# A nanobody against a DUF2283 domain

A tyrosine sits on a β-strand of the target, a DUF2283 domain-containing protein from Micrococcaceae, offering its ring on a surface rich in acidic side chains. The binder facing it is a 120-residue nanobody. All structures and binding outcomes here are predictions from computer models, not measurements.

Target sequence: MKMTFDAEVCAAYIQLASEIATVDDSWPLDGFIAGIDDVIVDLNADRNVLGIEILGKYGDGPEIILAAIADGSVANALAAEGFDCPELRGNPDITIQLIN

Starting nanobody: QVQLQESGGGLVQPGGSLRLSCAASGSISTMRNVGWYRQDPGKGRELVALIYINGYKKYAGSVKGRFTISRDNAKNTVYLEMSSLKPEDTAVYYCNAFAFSEGGGMESFWGQGTQVTVSS

Predicted starting complex, target first:
Amino acid sequence: MKMTFDAEVCAAYIQLASEIATVDDSWPLDGFIAGIDDVIVDLNADRNVLGIEILGKYGDGPEIILAAIADGSVANALAAEGFDCPELRGNPDITIQLIN
Amino acid sequence: QVQLQESGGGLVQPGGSLRLSCAASGSISTMRNVGWYRQDPGKGRELVALIYINGYKKYAGSVKGRFTISRDNAKNTVYLEMSSLKPEDTAVYYCNAFAFSEGGGMESFWGQGTQVTVSS
């Protein structure tokens, strides 16, 4: 799966839907994830997950975010709030695309 | 391609107020989120405030209760209203926007920055 990363602000995005026409809600997760500032879930009108934004800490690279995905912390935080994202379970194969 | 232009910066005394504006050359209604970052001399850019397409707002802890972000889609403009300003708020303030890319994921756009200086 592809993850876009803006190194200027340590922000990553994973698009899970094949296309995003509209975003009806952007929902911040309430769980703690070590090294991660926030996780925000984009939802359609039916509350299906379109994509997720992962905010790292100021000055960090993408490796902290990749570690939180690989160890299941992100998937567990999503599941705890009722969002089922099976694509993020296990050891997903992630390609990073840097953006400016 | 979206271009962002900040305005409203300047010199203000501690306890003062400023309103920053970020005018976009394209529609901000298609931006997933827009907001403000700031850069202290000799440091990287840090989050100040974001407003998401659905109206959700996020603030840095250091500005919560003093700063207010808002968006006017009809004017393609994002505002940062700053009050109770402190010397530690001195920085260059940058407007930023994130949009969905046609190839999937995000693109980001940055303004040129506007200087805010809080000093007596």
């Amino acid at each position: 799966m592809k993850m876009t990363f803006d190194a200027e602000v340590c922000a990553a995005y994973i698009q899970l839907a094949s296309e995003i026409a509209t975003v009806d809600d952007s929902w911040p997760l309430d769980g703690f994830i070590a090294g991660i500032d926030d996780v925000i879930v984009d939802l359609n009108a039916d509350r299906n997950v379109l994509g997720i934004e992962i905010l790292g800490k100021y000055g960090d690279g993408p490796e902290i975010i990749l570690a939180a995905i690989a160890d299941g912390s992100v998937a567990n935080a999503l599941a705890a709030e009722g969002f089922d994202c099976p694509e993020l379970r296990g050891n997903p194969d992630i390609t990073i695309q840097l953006i400016n | 391609q979206v271009q962002l232009q900040e305005s409203g910066g300047g010199l203000v005394q501690p306890g003062g107020s400023l309103r920053l504006s970020c005018a976009a050359s394209g529609s901000i209604s298609t931006m997933r989120n827009v907001g403000w970052y700031r850069q202290d001399p000799g440091k990287g850019r840090e989050l100040v405030a974001l407003i998401y397409i659905n109206g959700y707002k996020k603030y840095a802890g250091s500005v919560k209760g003093r700063f207010t972000i808002s968006r006017d889609n009809a004017k393609n403009t994002v505002y940062l209203e700053m009050s109770s300003l402190k010397p530690e708020d001195t920085a260059v303030y940058y407007c930023n926007a994130f949009a969905f890319s046609e190839g999937g994921g995000m693109e980001s756009f940055w303004g040129q920055g506007t200087q805010v200086t809080v000093s007596s």

Numbering is sequential along each chain, with no antibody scheme applied. The nanobody's CDR3 covers that tyrosine, the target's Tyr13, while CDR1 and CDR2 meet neighboring strands and the framework reaches target loops. Each variant is built on the best design so far, called the current lead.

## F98W

The binder's Phe98, in CDR3, rests against the target's Asp6 and Ala11. When F98W is modeled, the complex is stabilized.

Tryptophan keeps those contacts, hydrogen-bonds to Asp6 and reaches the target's Val9, Ala12, Tyr13 and Glu53. Its broader ring and NH donor probably suit this partly polar patch, outweighing some lost framework packing. F98W is carried forward.

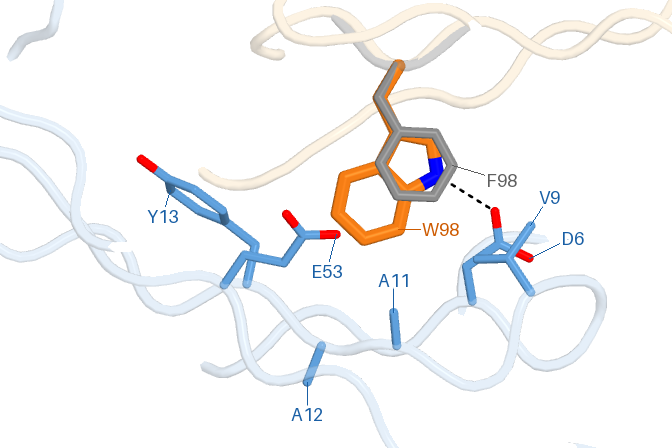
F98W, with the old side chain gray, the new one orange and the target's Asp6, Val9, Ala11, Ala12, Tyr13 and Glu53 blue. These views use one predicted model apiece and draw its polar contacts as dashes; only those that persist from model to model count as bonds in the text.

## G105N

Gly105 of CDR3 makes a backbone hydrogen bond to the target's Gln15. Compared with the current lead, the G105N variant shows a predicted loss of affinity.

Asparagine bonds to the target's Lys2 instead, and the binder's Trp98 loses its hydrogen bond to Asp6, although the binder's Trp110 gains one. Glycine may permit a loop shape that asparagine disturbs. Gly105 stays.

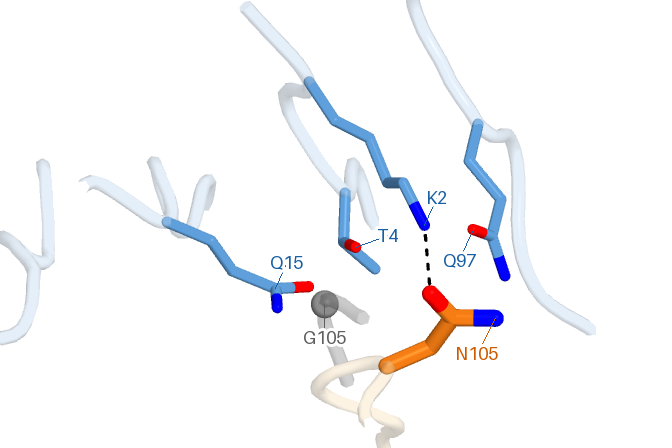
G105N with the target's Lys2, Thr4, Gln15 and Gln97.

## M106I

The binder's Met106, also in CDR3, lies against the target's Tyr13 and hydrogen-bonds through its backbone to Thr4. The computed verdict on M106I is a probable gain in affinity.

Isoleucine gives up the backbone bond but touches both Tyr13 and Ile99 of the target. A stiffer, β-branched side chain may fit between them with less freedom to lose than methionine. M106I joins F98W in the current lead.

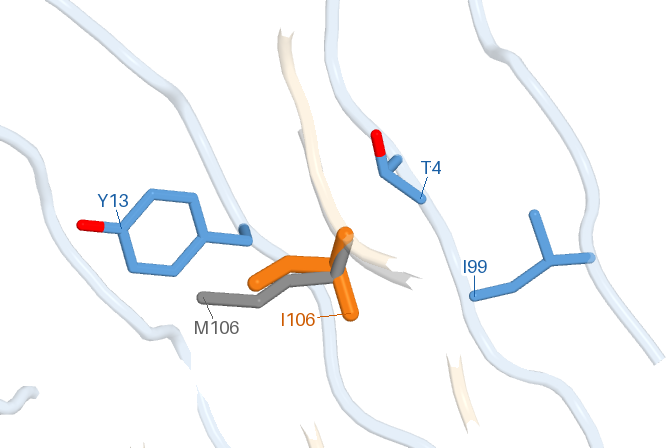
M106I with the target's Thr4, Tyr13 and Ile99.

## G104S

The backbone of the binder's Gly104 hydrogen-bonds to the target's Lys2. Modeling G104S destabilizes the complex.

Serine only grazes Lys2. The bonds from the binder's Gly105 to Gln15 and from its Trp98 to Asp6 also disappear, suggesting that a side chain here shifts the wider loop. Gly104 is retained.

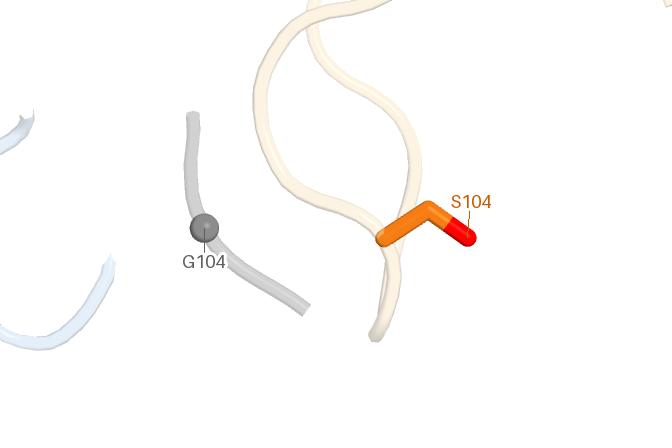
G104S, with the old binder laid onto the new pose and no target residue close enough to draw.

## N33R

Asn33, in CDR1, has no consistent contact with the target. Against the current lead, the N33R variant shows essentially no change in predicted affinity.

Arginine reaches the target's Glu53 and forms a salt bridge. The binder's Arg32 already pairs with that carboxylate, so another positive charge may add too little to repay its desolvation. The substitution is not kept.

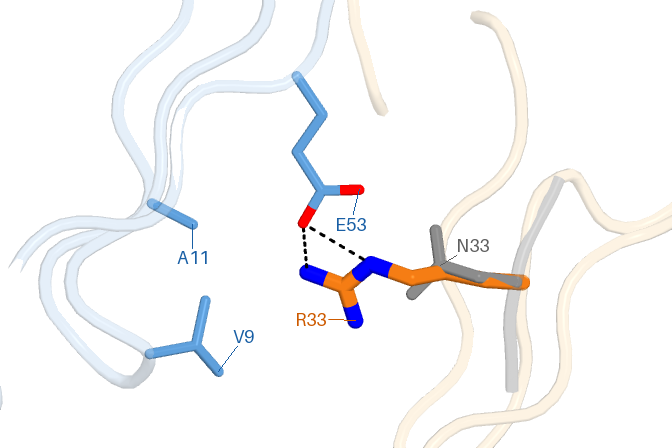
N33R with the target's Val9, Ala11 and Glu53.

## I106S

The binder's Ile106 contacts the target's Tyr13 and Ile99. For I106S, the model points to a large loss in affinity.

Serine merely brushes the target's Thr4 and Ile99 and leaves Tyr13. The binder's Trp98 also loses its Asp6 hydrogen bond and its packing with Val9 and Glu53. A small polar group seems unable to provide isoleucine's hydrophobic support, and Ile106 remains.

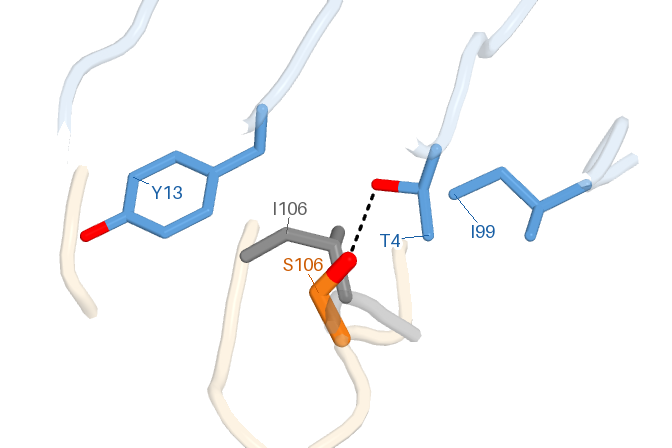
I106S with the target's Thr4, Tyr13 and Ile99.

## I106L

This variant replaces the same isoleucine, lodged between the target's Tyr13 and Ile99, with its isomer. When I106L is modeled, the complex is strongly destabilized.

Leucine holds Tyr13 but not Ile99. The binder's Trp98 now touches Ile99, losing Ala11, Tyr13 and its hydrogen bond to Asp6. Hydrophobicity alone appears insufficient: moving the branch point outward by one carbon may unsettle the neighboring ring. The current lead is unchanged.

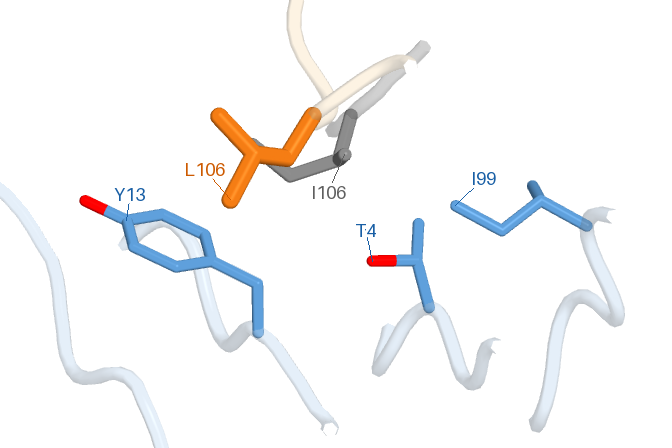
I106L with the target's Thr4, Tyr13 and Ile99.

## R32L

Arg32 of CDR1 forms salt bridges with the target's Asp42 and Glu53. Relative to the current lead, the R32L variant is predicted to lose affinity.

Leucine finds the target's Tyr13 and Val23, and the binder's Asn33 picks up a hydrogen bond to Glu53. These contacts probably compensate only partly for leaving the acidic pair without its countercharge. Arg32 is kept.

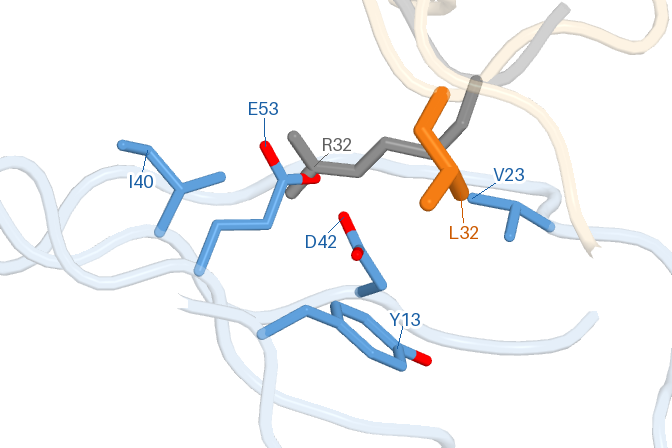
R32L with the target's Tyr13, Val23, Ile40, Asp42 and Glu53.

## R32G

Here the binder's arginine, paired with the target's Asp42 and Glu53, gives way to glycine. The computed outlook for R32G is a steep drop in affinity.

The model cannot place this variant reliably, so its contacts cannot be interpreted. Glycine offers neither arginine's charge nor leucine's packing, which may explain the larger penalty. It is not adopted.

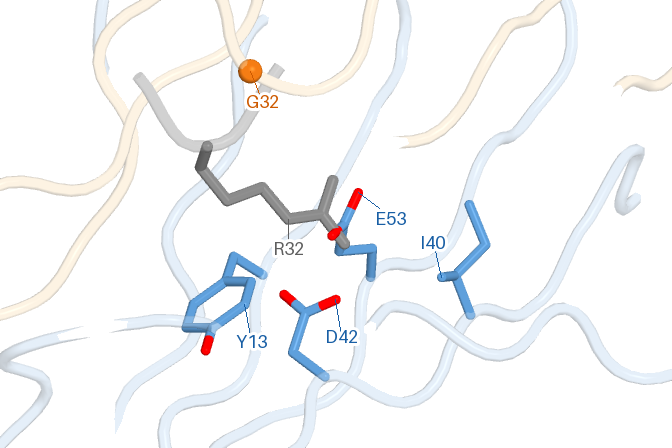
R32G with the target's Tyr13, Ile40, Asp42 and Glu53.

## K58A

The binder's Lys58, in CDR2, forms a salt bridge with the target's Asp38 and leans against Leu55. With K58A, the modeled complex becomes less stable.

Alanine makes no lasting contact. Lysine probably contributes through both its charged tip and its aliphatic stem, though this substitution cannot separate the two. Lys58 stays.

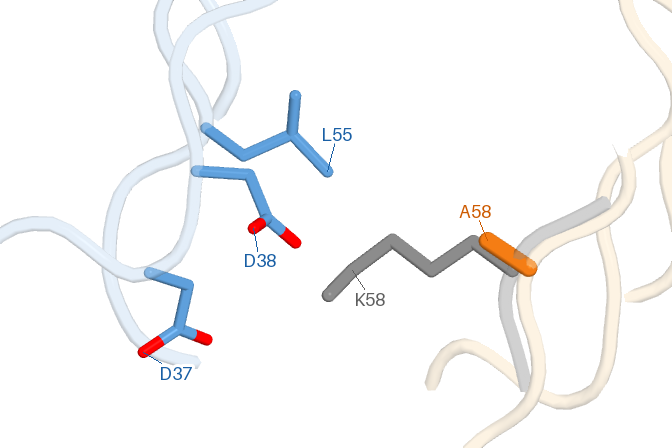
K58A with the target's Asp37, Asp38 and Leu55.

## I106Y

An aromatic ring now replaces the binder's Ile106, which touches the target's Tyr13 and Ile99. Compared with the current lead, the I106Y variant shows a large predicted loss of affinity.

The new ring meets Tyr13 but not Ile99, while the binder's Trp98 loses Tyr13, Glu53 and its hydrogen bond to Asp6. As with leucine, a mismatch in shape seems to spread to the tryptophan. Isoleucine is retained.

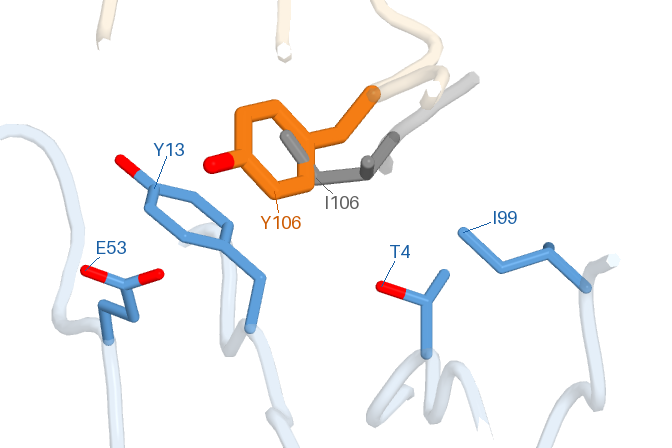
I106Y with the target's Thr4, Tyr13, Glu53 and Ile99.

## G104D

G104D places an acid in CDR3 where the glycine backbone bonds to the target's Lys2. The model's reading is a probable loss in affinity.

Despite the opposite charges, aspartate forms no steady contact with Lys2 or any other target residue, and the binder's Trp98 again loses its bond to Asp6. Taken with the serine result, this suggests that the loop needs glycine's backbone freedom. Gly104 remains.

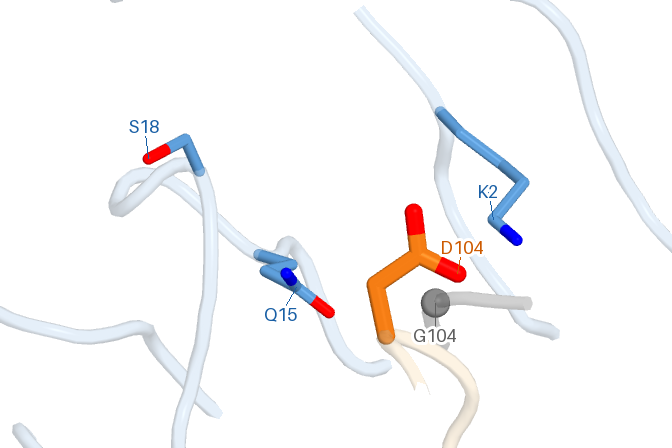
G104D with the target's Lys2, Gln15 and Ser18.

## I53L

Ile53 of CDR2 sits against the target's Val23. When I53L is modeled, the stability of the complex is largely unaffected.

Leucine makes only glancing contact with Val23, and the binder's Asn54 loses its packing with Asp25. These contacts may contribute little, leaving the position tolerant of either isomer. The current lead keeps Ile53.

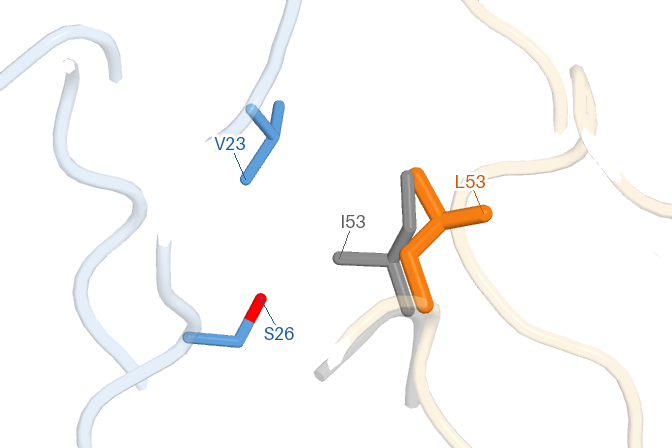
I53L with the target's Val23 and Ser26.

## N54T

The binder's Asn54, in CDR2, lies along the target's Asp25 and Ser26, hydrogen-bonding to Asp25 and to the Ser26 backbone. Against the current lead, the N54T variant shows a predicted gain in affinity.

Threonine drops the Asp25 bond but touches both residues, hydrogen-bonds to Ser26 and adds contact with the target's Val23. The binder's Tyr56 also settles against Ser26. A hydroxyl paired with a methyl probably suits this mixed polar and nonpolar spot. N54T is carried forward.

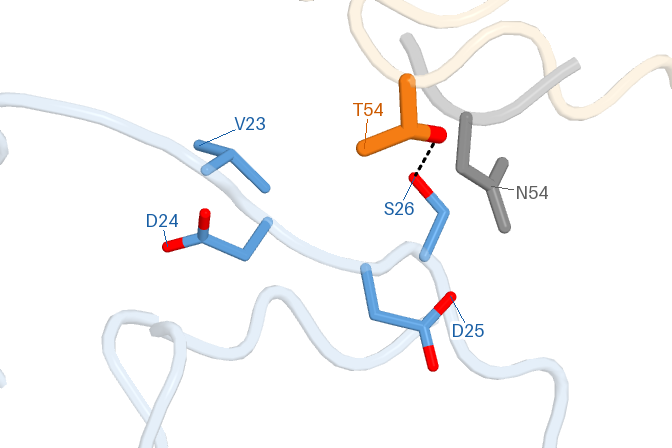
N54T with the target's Val23, Asp24, Asp25 and Ser26.

## Y56F

Tyr56 of CDR2 covers the target's Ser26 and Pro28. The prediction for Y56F is probably no real difference in affinity.

Phenylalanine preserves both contacts, suggesting that the hydroxyl is dispensable. Elsewhere, the binder's Arg45 and Ser108 lose polar links to the target's Glu8 and Asn100, with no evident net cost. Tyr56 stays.

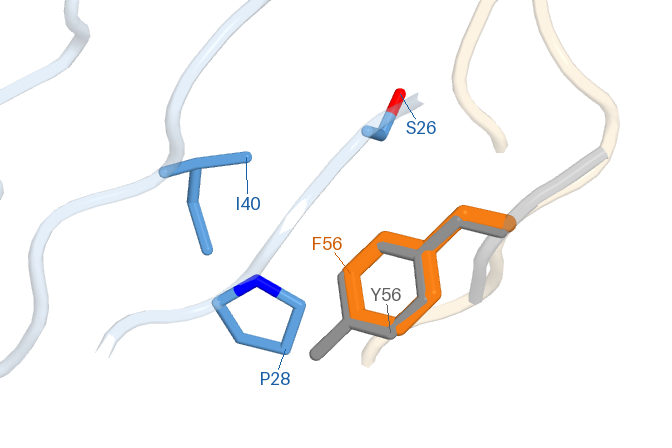
Y56F with the target's Ser26, Pro28 and Ile40.

## I106G

In the current lead, the binder's Ile106 rests against the target's Thr4 and Tyr13. Modeling I106G destabilizes the complex.

Glycine scarcely reaches the target's Thr4 and Ile99, and the binder's Trp98 loses hold of Asp6, although its Lys58 gains a salt bridge to Asp37. Missing hydrophobic support is again the likely cause. The contacts do not explain why the penalty is milder than serine's. Ile106 is kept.

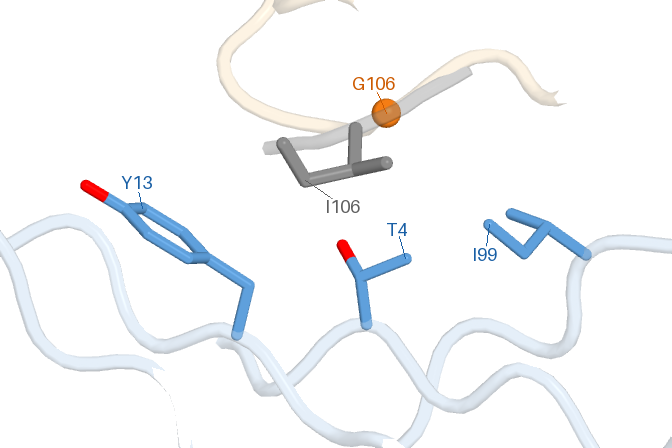
I106G with the target's Thr4, Tyr13 and Ile99.

## What the target wants from a binder

The best design is F98W+M106I+N54T. Its interface is modeled with confidence, and it is predicted to bind far better than the starting nanobody.

Final nanobody: QVQLQESGGGLVQPGGSLRLSCAASGSISTMRNVGWYRQDPGKGRELVALIYITGYKKYAGSVKGRFTISRDNAKNTVYLEMSSLKPEDTAVYYCNAWAFSEGGGIESFWGQGTQVTVSS

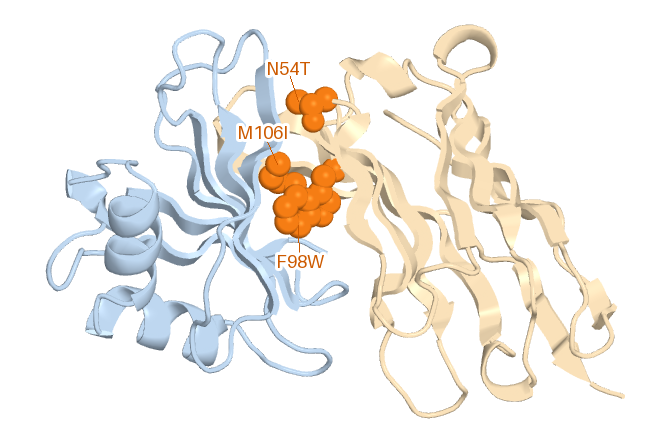
The final complex, with the target pale blue, the binder pale orange and the side chains that differ from the start as orange spheres.

The predictions favor close shape matching around the target's Tyr13. Binder position 98 prefers tryptophan, which covers this patch and hydrogen-bonds to Asp6. Position 106 prefers compact, β-branched isoleucine: methionine does less well, and leucine, tyrosine, serine and glycine all cost predicted affinity. Binder positions 104 and 105 are best left as glycines, whose backbones bond to the target's Lys2 and Gln15.

The models also favor positive charges opposite the target's acids, with the binder's Arg32 facing Asp42 and Glu53 and its Lys58 facing Asp38. An extra arginine at position 33 brings no clear benefit. In CDR2, threonine at 54 suits the target's Val23 and Ser26, while 53 accepts isoleucine or leucine and 56 accepts tyrosine or phenylalanine.

The changes to avoid, by these predictions, are those that remove the established charges, add side chains to the two CDR3 glycines or dislodge the binder's Trp98 from the target's Asp6.